User: What is the target, and where does the binder sit on it?

Target sequence: MDLMKSLWEKAKSDKKKIVLAEGEEERNIEGCSKILKNELAHMILIGNKEKINETAKKLNVSIDRAEIIDPQTSEKVSTNTKEFYELRKHKGVTMEKAEQIVKDPIYFATMMVKMKDADGLVSG

Starting binder sequence: QRNGKTYPENVTIPNDPSKVKEELLIIVFIRVLMKTVDEELTDEEIEELVLEALEEAEVIDETEDLITFDVTIN

The two are predicted to dock like this:
């Protein structure tokens, strides 16, 4: 219990920004709700906003404090694309291909951590 | 560098080593809670998972494209 209490208190006092790559998944939405309720982190869900909100209602949980980012339409797509292109152009990746890649939820979340828009990521 | 120790580029790295460990511990804790959300685990079981995950956090699996693991250590 001492370690658990310490972990809990540390998380509450220094809320990290955690991005959930598969934000449409029921388990992730349920977990997100619990993290938010206990004020353990700032949460970002990657996915379609309408689908995520519909799923939260179905589960009867609140994710009102979560940020929801659609990897298909976010304003972050352009900056993530440019950075991914710079990192991978030596392998022949084009700007157009880079855009397709970063729209994948896992790559989108990874780029958010790379760009320091998030502190950590959960996937799988 | 990839000299058997990998520090993913995607993580903010503080100057204070004790602060790096604390930040990593917090992130690992949140990750464990998320991955075990539907399990009935005791506090002790969660603590063990956190410690195991912390020990594993240095490993980057795989490819030339080097995808960041969820948590890192500097």
């Amino acid at each position: 219990m001492d370690l658990m209490k310490s972990l809990w208190e540390k998380a509450k006092s220094d809320k990290k920004k955690i991005v959930l790559a598969e934000g449409e998944e029921e388990r992730n939405i349920e977990g997100c709700s619990k993290i938010l309720k206990n004020e353990l982190a700032h949460m970002i869900l990657i996915g379609n906003k309408e689908k995520i909100n519909e799923t939260a209602k179905k589960l009867n949980v609140s994710i009102d404090r979560a940020e929801i980012i659609d990897p298909q339409t976010s304003e972050k797509v352009s900056t993530n694309t440019k950075e991914f292109y710079e990192l991978r152009k030596h392998k022949g990746v084009t700007m157009e291909k880079a855009e397709q890649i970063v729209k994948d939820p896992i790559y989108f979340a990874t780029m958010m951590v790379k760009m320091k828009d998030a502190d950590g990521l959960v996937s799988g | 560098q990839r000299n058997g120790k990998t520090y993913p580029e995607n993580v903010t790295i503080p100057n204070d080593p004790s602060k790096v460990k604390e930040e990593l511990l917090i992130i690992v804790f949140i990750r464990v809670l998320m991955k075990t959300v539907d399990e009935e685990l005791t506090d002790e079981e969660i603590e063990e998972l956190v410690l195991e995950a912390l020990e594993e956090a240095e490993v980057i699996d795989e490819t030339e494209d080097l995808i960041t693991f969820d948590v890192t250590i500097n």

Advisor: The target is a phosphate acyltransferase from Clostridium, possibly a single domain of it. The site is a hydrophobic surface of helices and strands, edged by lysines and an arginine. The 74-residue minibinder lays its first helix across it, while its second helix meets the target's N-terminal end. All structures and binding outcomes here are computed, and none is measured.

User: What happens on changing the binder's lysine 35 to methionine?

Advisor: Lys35, in the first helix, hydrogen-bonds to the backbone of target Ser123 and, through its own backbone, to target Arg27. Predicted binding is weaker after the swap. Methionine only grazes target Arg27 and Val122, and its inability to replace the side-chain hydrogen bond may be the cost.

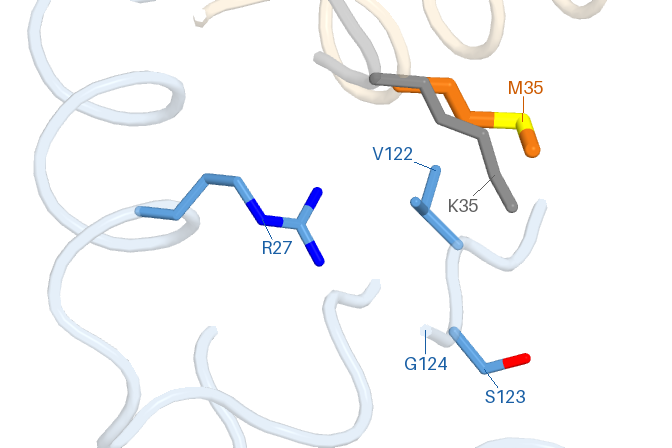
Lysine 35 to methionine, with the old side chain gray, the new one orange, and target Arg27, Val122, Ser123 and Gly124 blue. Here and below, any dashes link polar atoms that lie close in one sampled model; the description keeps to bonds found in a majority of the models.

User: And isoleucine 30 to tryptophan?

Advisor: Ile30, on the same helix, nestles among target Ile18, Ile35, Leu40 and Ala41. The variant scores below the incumbent, the best design so far. Tryptophan keeps those partners, reaches target Lys16 and hydrogen-bonds to the Leu40 backbone. The binder also shifts, pairing its first strand with target Leu121 and Ser123. Despite the added contacts, the ring may be too bulky here.

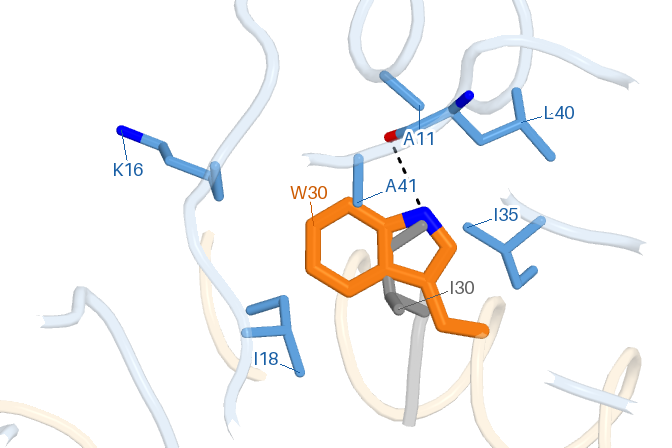
Isoleucine 30 to tryptophan, among target Lys16, Ile18, Ile35, Leu40 and Ala41.

User: What about leucine 66 to lysine?

Advisor: Leu66, in the third strand, just brushes target Arg88. Predicted binding is essentially unchanged, so the swap is not kept. Lysine rests against target Thr110, and the same strand pairing appears while the first helix loses some contacts. Gains and losses may cancel.

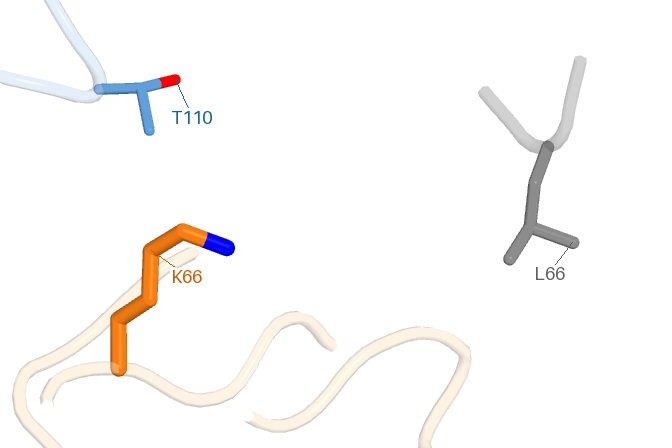
Leucine 66 to lysine near target Thr110, with the old binder overlaid on the new pose.

User: Phenylalanine 29 to tyrosine?

Advisor: Phe29, in the first helix, lies against target Met4, Leu7, Trp8 and Ala11. This swap is expected to reduce affinity. Tyrosine has the same neighbours, but the binder moves and its second helix loses contacts with target Met4. The hydroxyl probably suits this oily patch poorly.

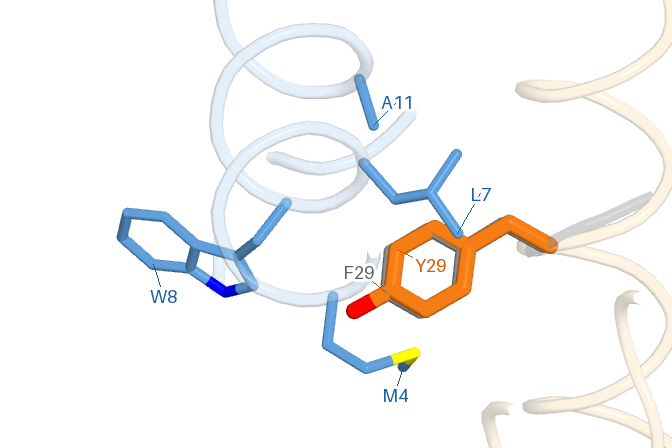
Phenylalanine 29 to tyrosine, beside target Met4, Leu7, Trp8 and Ala11.

User: How does leucine 25 to valine fare?

Advisor: Leu25, also in the first helix, leans on target Leu7. The variant scores level with the incumbent. The pose shifts and valine hardly reaches Leu7, suggesting that this contact contributes little.

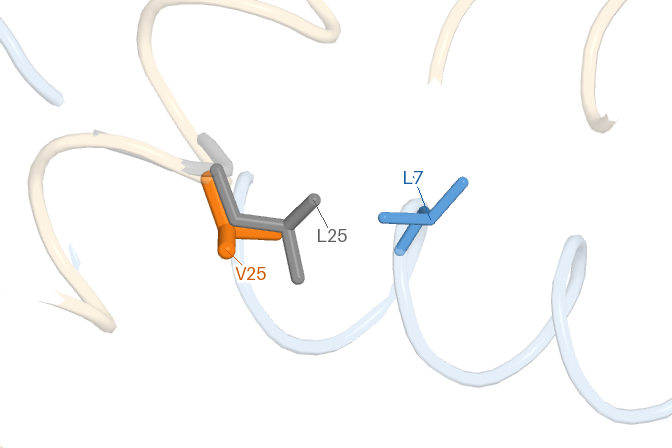
Leucine 25 to valine, beside target Leu7.

User: And leucine 51 to valine?

Advisor: Leu51, in the second helix, touches target Leu3. Predicted binding stays about the same. The binder shifts and the shorter side chain only skims Leu3, so close packing here seems dispensable.

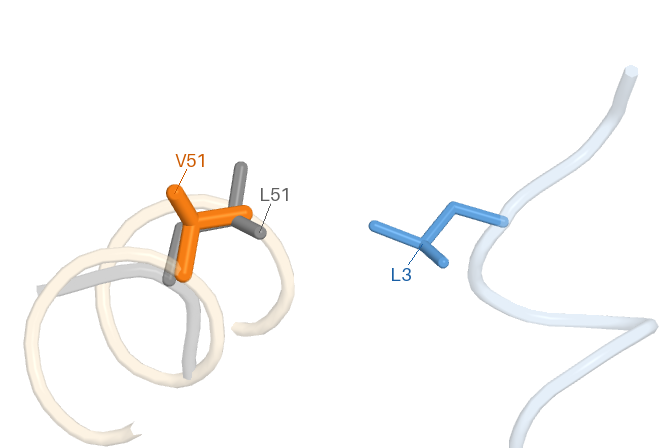
Leucine 51 to valine, beside target Leu3.

User: What does glutamate 64 to aspartate do?

Advisor: Glu64 sits in a binder loop with no lasting target contact. No real change in affinity is expected. Aspartate keeps the charge and likewise finds no partner.

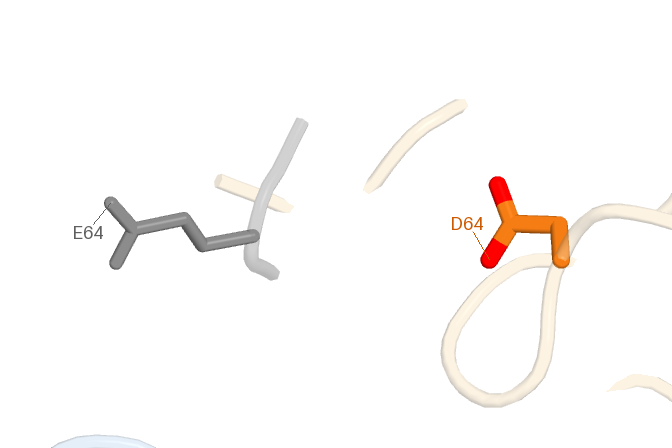
Glutamate 64 to aspartate, with the old binder overlaid on the new pose and no target residue nearby.

User: Isoleucine 46 to alanine?

Advisor: Ile46, in the second helix, presses on target Met4. The variant is a poorer predicted binder. Alanine still touches Met4, but binder Asp43 loses its contact there, Glu47 loses its hydrogen bond, and Val50 moves from target Leu7 to Met4. Isoleucine's bulk probably helps seat this helix.

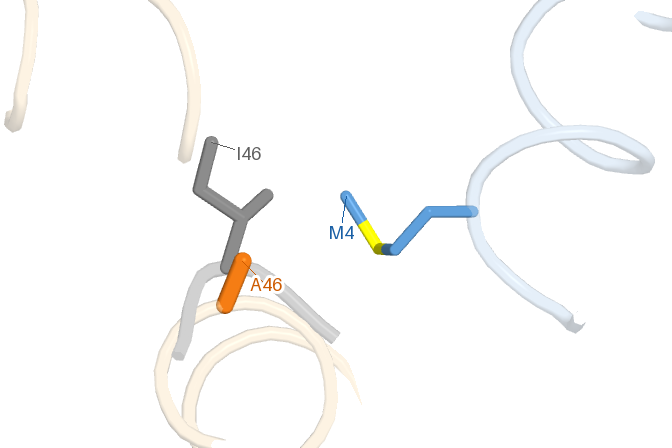
Isoleucine 46 to alanine, beside target Met4.

User: What about glutamate 64 to glutamine?

Advisor: The incumbent, still the starting design, has Glu64 free of the target. This round leaves predicted binding about level. Glutamine makes no steady contact either, so the charge appears unimportant.

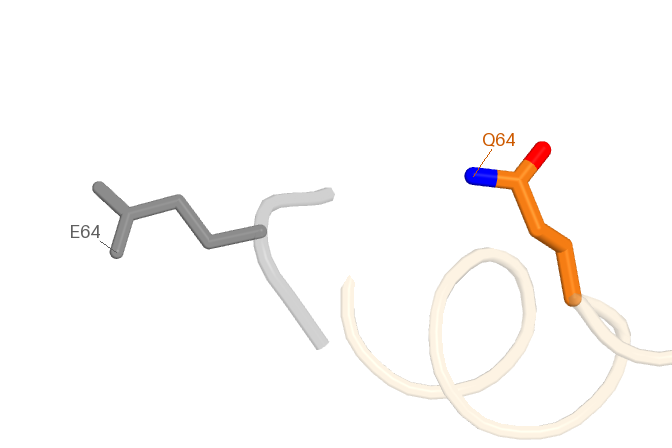
Glutamate 64 to glutamine, with the old binder overlaid on the new pose and no target residue in range.

User: And phenylalanine 29 to isoleucine?

Advisor: The Phe29 ring covers target Met4, Leu7, Trp8 and Ala11. Predicted binding is far weaker with isoleucine. The binder cannot be placed reliably, so there are no new contacts to interpret. Possibly a short side chain that branches beside the backbone cannot span this patch.

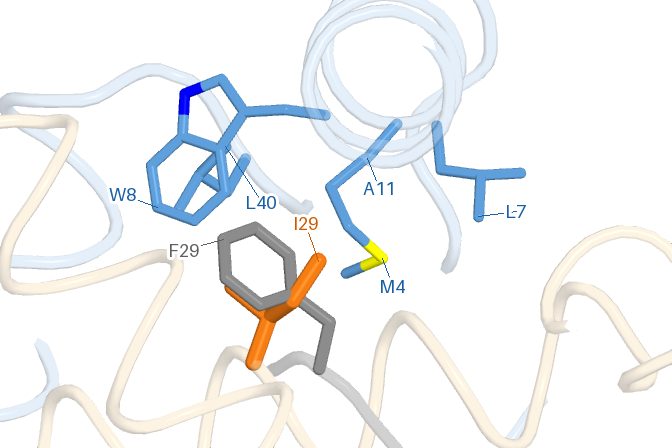
Phenylalanine 29 to isoleucine, with target Met4, Leu7, Trp8, Ala11 and Leu40.

User: How about glutamate 9 to leucine?

Advisor: Glu9, in the first strand, has no steady partner on the target. The swap is expected to enhance affinity, and this design becomes the incumbent. Leucine settles on target Val122, and in the shifted pose binder Asn10 and Thr12 pair backbone to backbone with target Ser123 and Leu121, while the first helix sheds some contacts. A nonpolar residue beside Val122 plausibly supports the pairing, which also appears in the second and third rounds without a net gain.

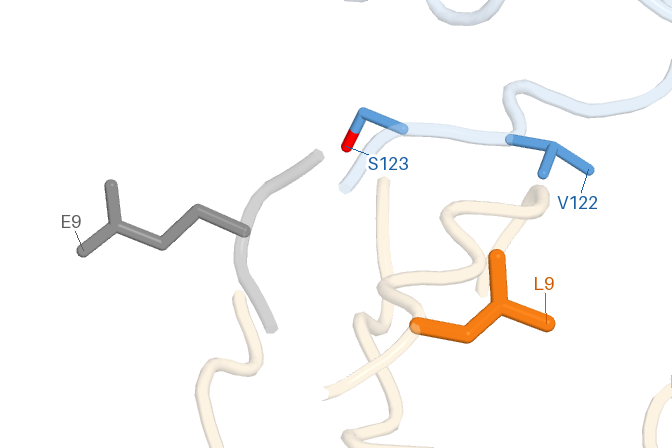
Glutamate 9 to leucine near target Val122 and Ser123, with the old binder overlaid on the new pose.

User: What follows from leucine 33 to aspartate?

Advisor: In the new incumbent, Leu33 of the first helix contacts target Trp8 and Ile35. The variant scores far below it. Aspartate still touches Ile35 and gains a salt bridge and a backbone hydrogen bond to target Lys34, but leaves Trp8. These polar gains probably cannot repay putting a charge on a hydrophobic surface, and aspartate also tends to destabilize helices.

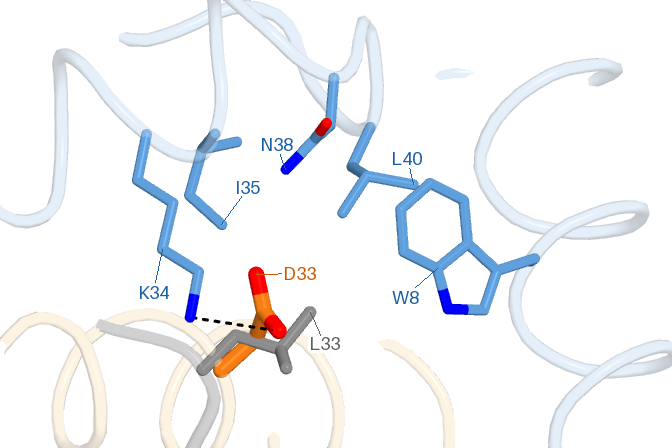
Leucine 33 to aspartate, with target Trp8, Lys34 and Ile35.

User: Threonine 12 to glycine?

Advisor: Thr12, in the first strand, lies against target Leu121 and shares a backbone hydrogen bond with it. The result is a much poorer predicted binder. Glycine holds no steady contact, the pose shifts, and binder Asn10 and Pro14 release target Ser123 and Val113, although the first helix regains some packing. Glycine's flexibility and lack of a side chain likely undo the strand pairing.

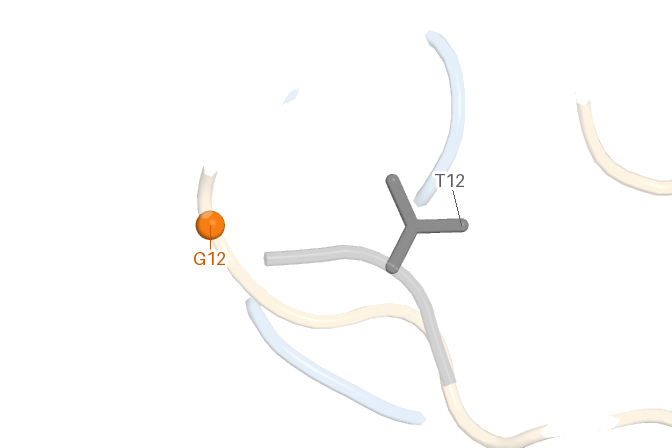
Threonine 12 to glycine, with the old binder overlaid on the new pose and no target residue close by.

User: And arginine 31 to leucine?

Advisor: Arg31, in the first helix, touches target Val122 and hydrogen-bonds to target Asn28 and the Gly124 backbone. Predicted binding is stronger, so the swap joins Leu9 in the incumbent. Leucine keeps only the Val122 contact, while binder Lys35 now bonds to Asn28 and binder Tyr7 meets target Arg27. A compact nonpolar side chain may suit Val122 better, leaving the polar role to lysine.

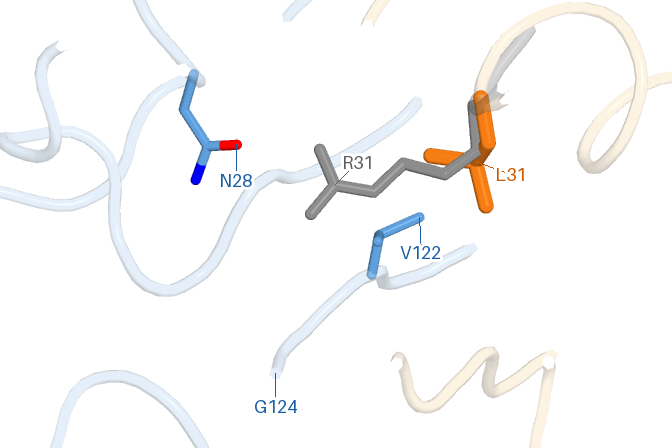
Arginine 31 to leucine, with target Asn28, Val122 and Gly124.

User: What about phenylalanine 29 to methionine?

Advisor: Phe29 now rests on target Met4, Leu7 and Trp8. The variant scores about even with the incumbent, which stays. Methionine reaches the same residues. Being long, flexible and nonpolar, it may mimic the ring where branched isoleucine and the more polar tyrosine fall short.

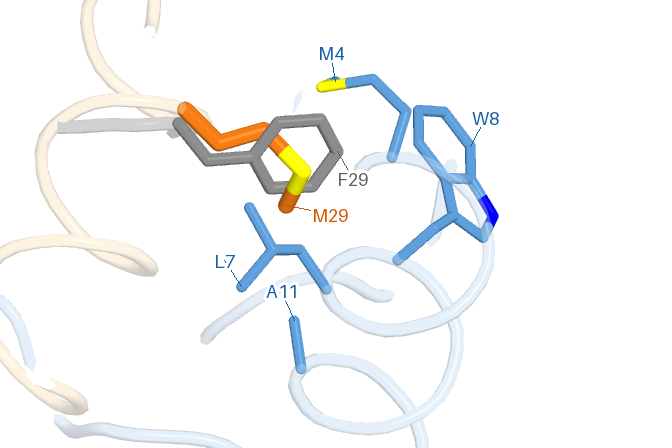
Phenylalanine 29 to methionine, beside target Met4, Leu7, Trp8 and Ala11.

User: Isoleucine 26 to valine?

Advisor: Ile26, in the first helix, lies along target Lys10. Predicted binding is much the same, and the swap is not carried forward. Valine keeps that contact, so the extra carbon seems unnecessary.

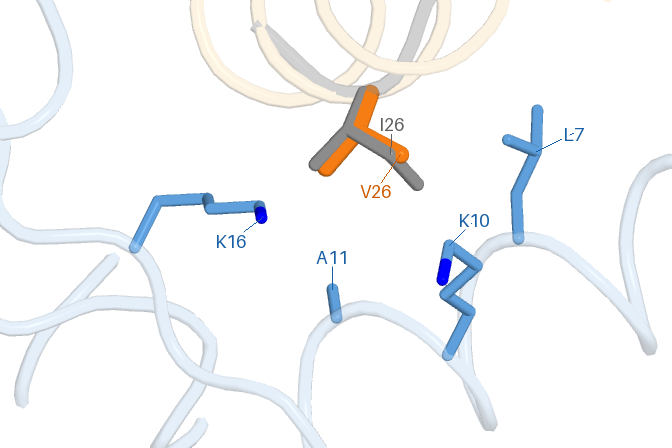
Isoleucine 26 to valine, with target Leu7, Lys10, Ala11 and Lys16.

User: Which design is best overall, and what does this target want?

Advisor: The best combines glutamate 9 to leucine with arginine 31 to leucine. Its predicted binding is far stronger than the starting design's, and its interface is modelled with confidence.

Final sequence: QRNGKTYPLNVTIPNDPSKVKEELLIIVFILVLMKTVDEELTDEEIEELVLEALEEAEVIDETEDLITFDVTIN

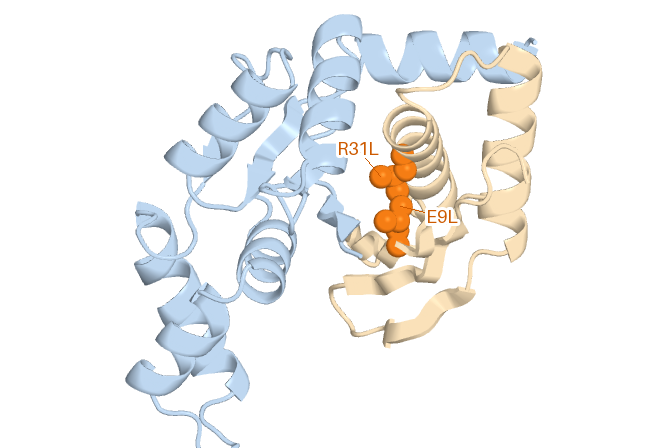
The final complex, with the target pale blue, the binder pale orange, and binder Leu9 and Leu31 as orange spheres.

The predictions favor a binder whose first strand pairs with target Leu121 and Ser123, with a strand-forming residue such as threonine at position 12. They favor leucine over the original charged residues at binder positions 9 and 31, near target Val122, although Leu9's own contact does not persist in the final model.

On the binder's helices, they favor a fitted hydrophobic face: phenylalanine or methionine at 29, isoleucine at 30 and 46, and leucine at 33, with Lys35 as a hydrogen-bond donor alongside. Binder positions 25, 26, 51, 64 and 66 tolerate the swaps tried. The changes the predictions disfavor most are isoleucine at 29, aspartate at 33 and glycine at 12, followed by a hydroxyl at 29, tryptophan's bulk at 30, methionine at 35 and alanine at 46.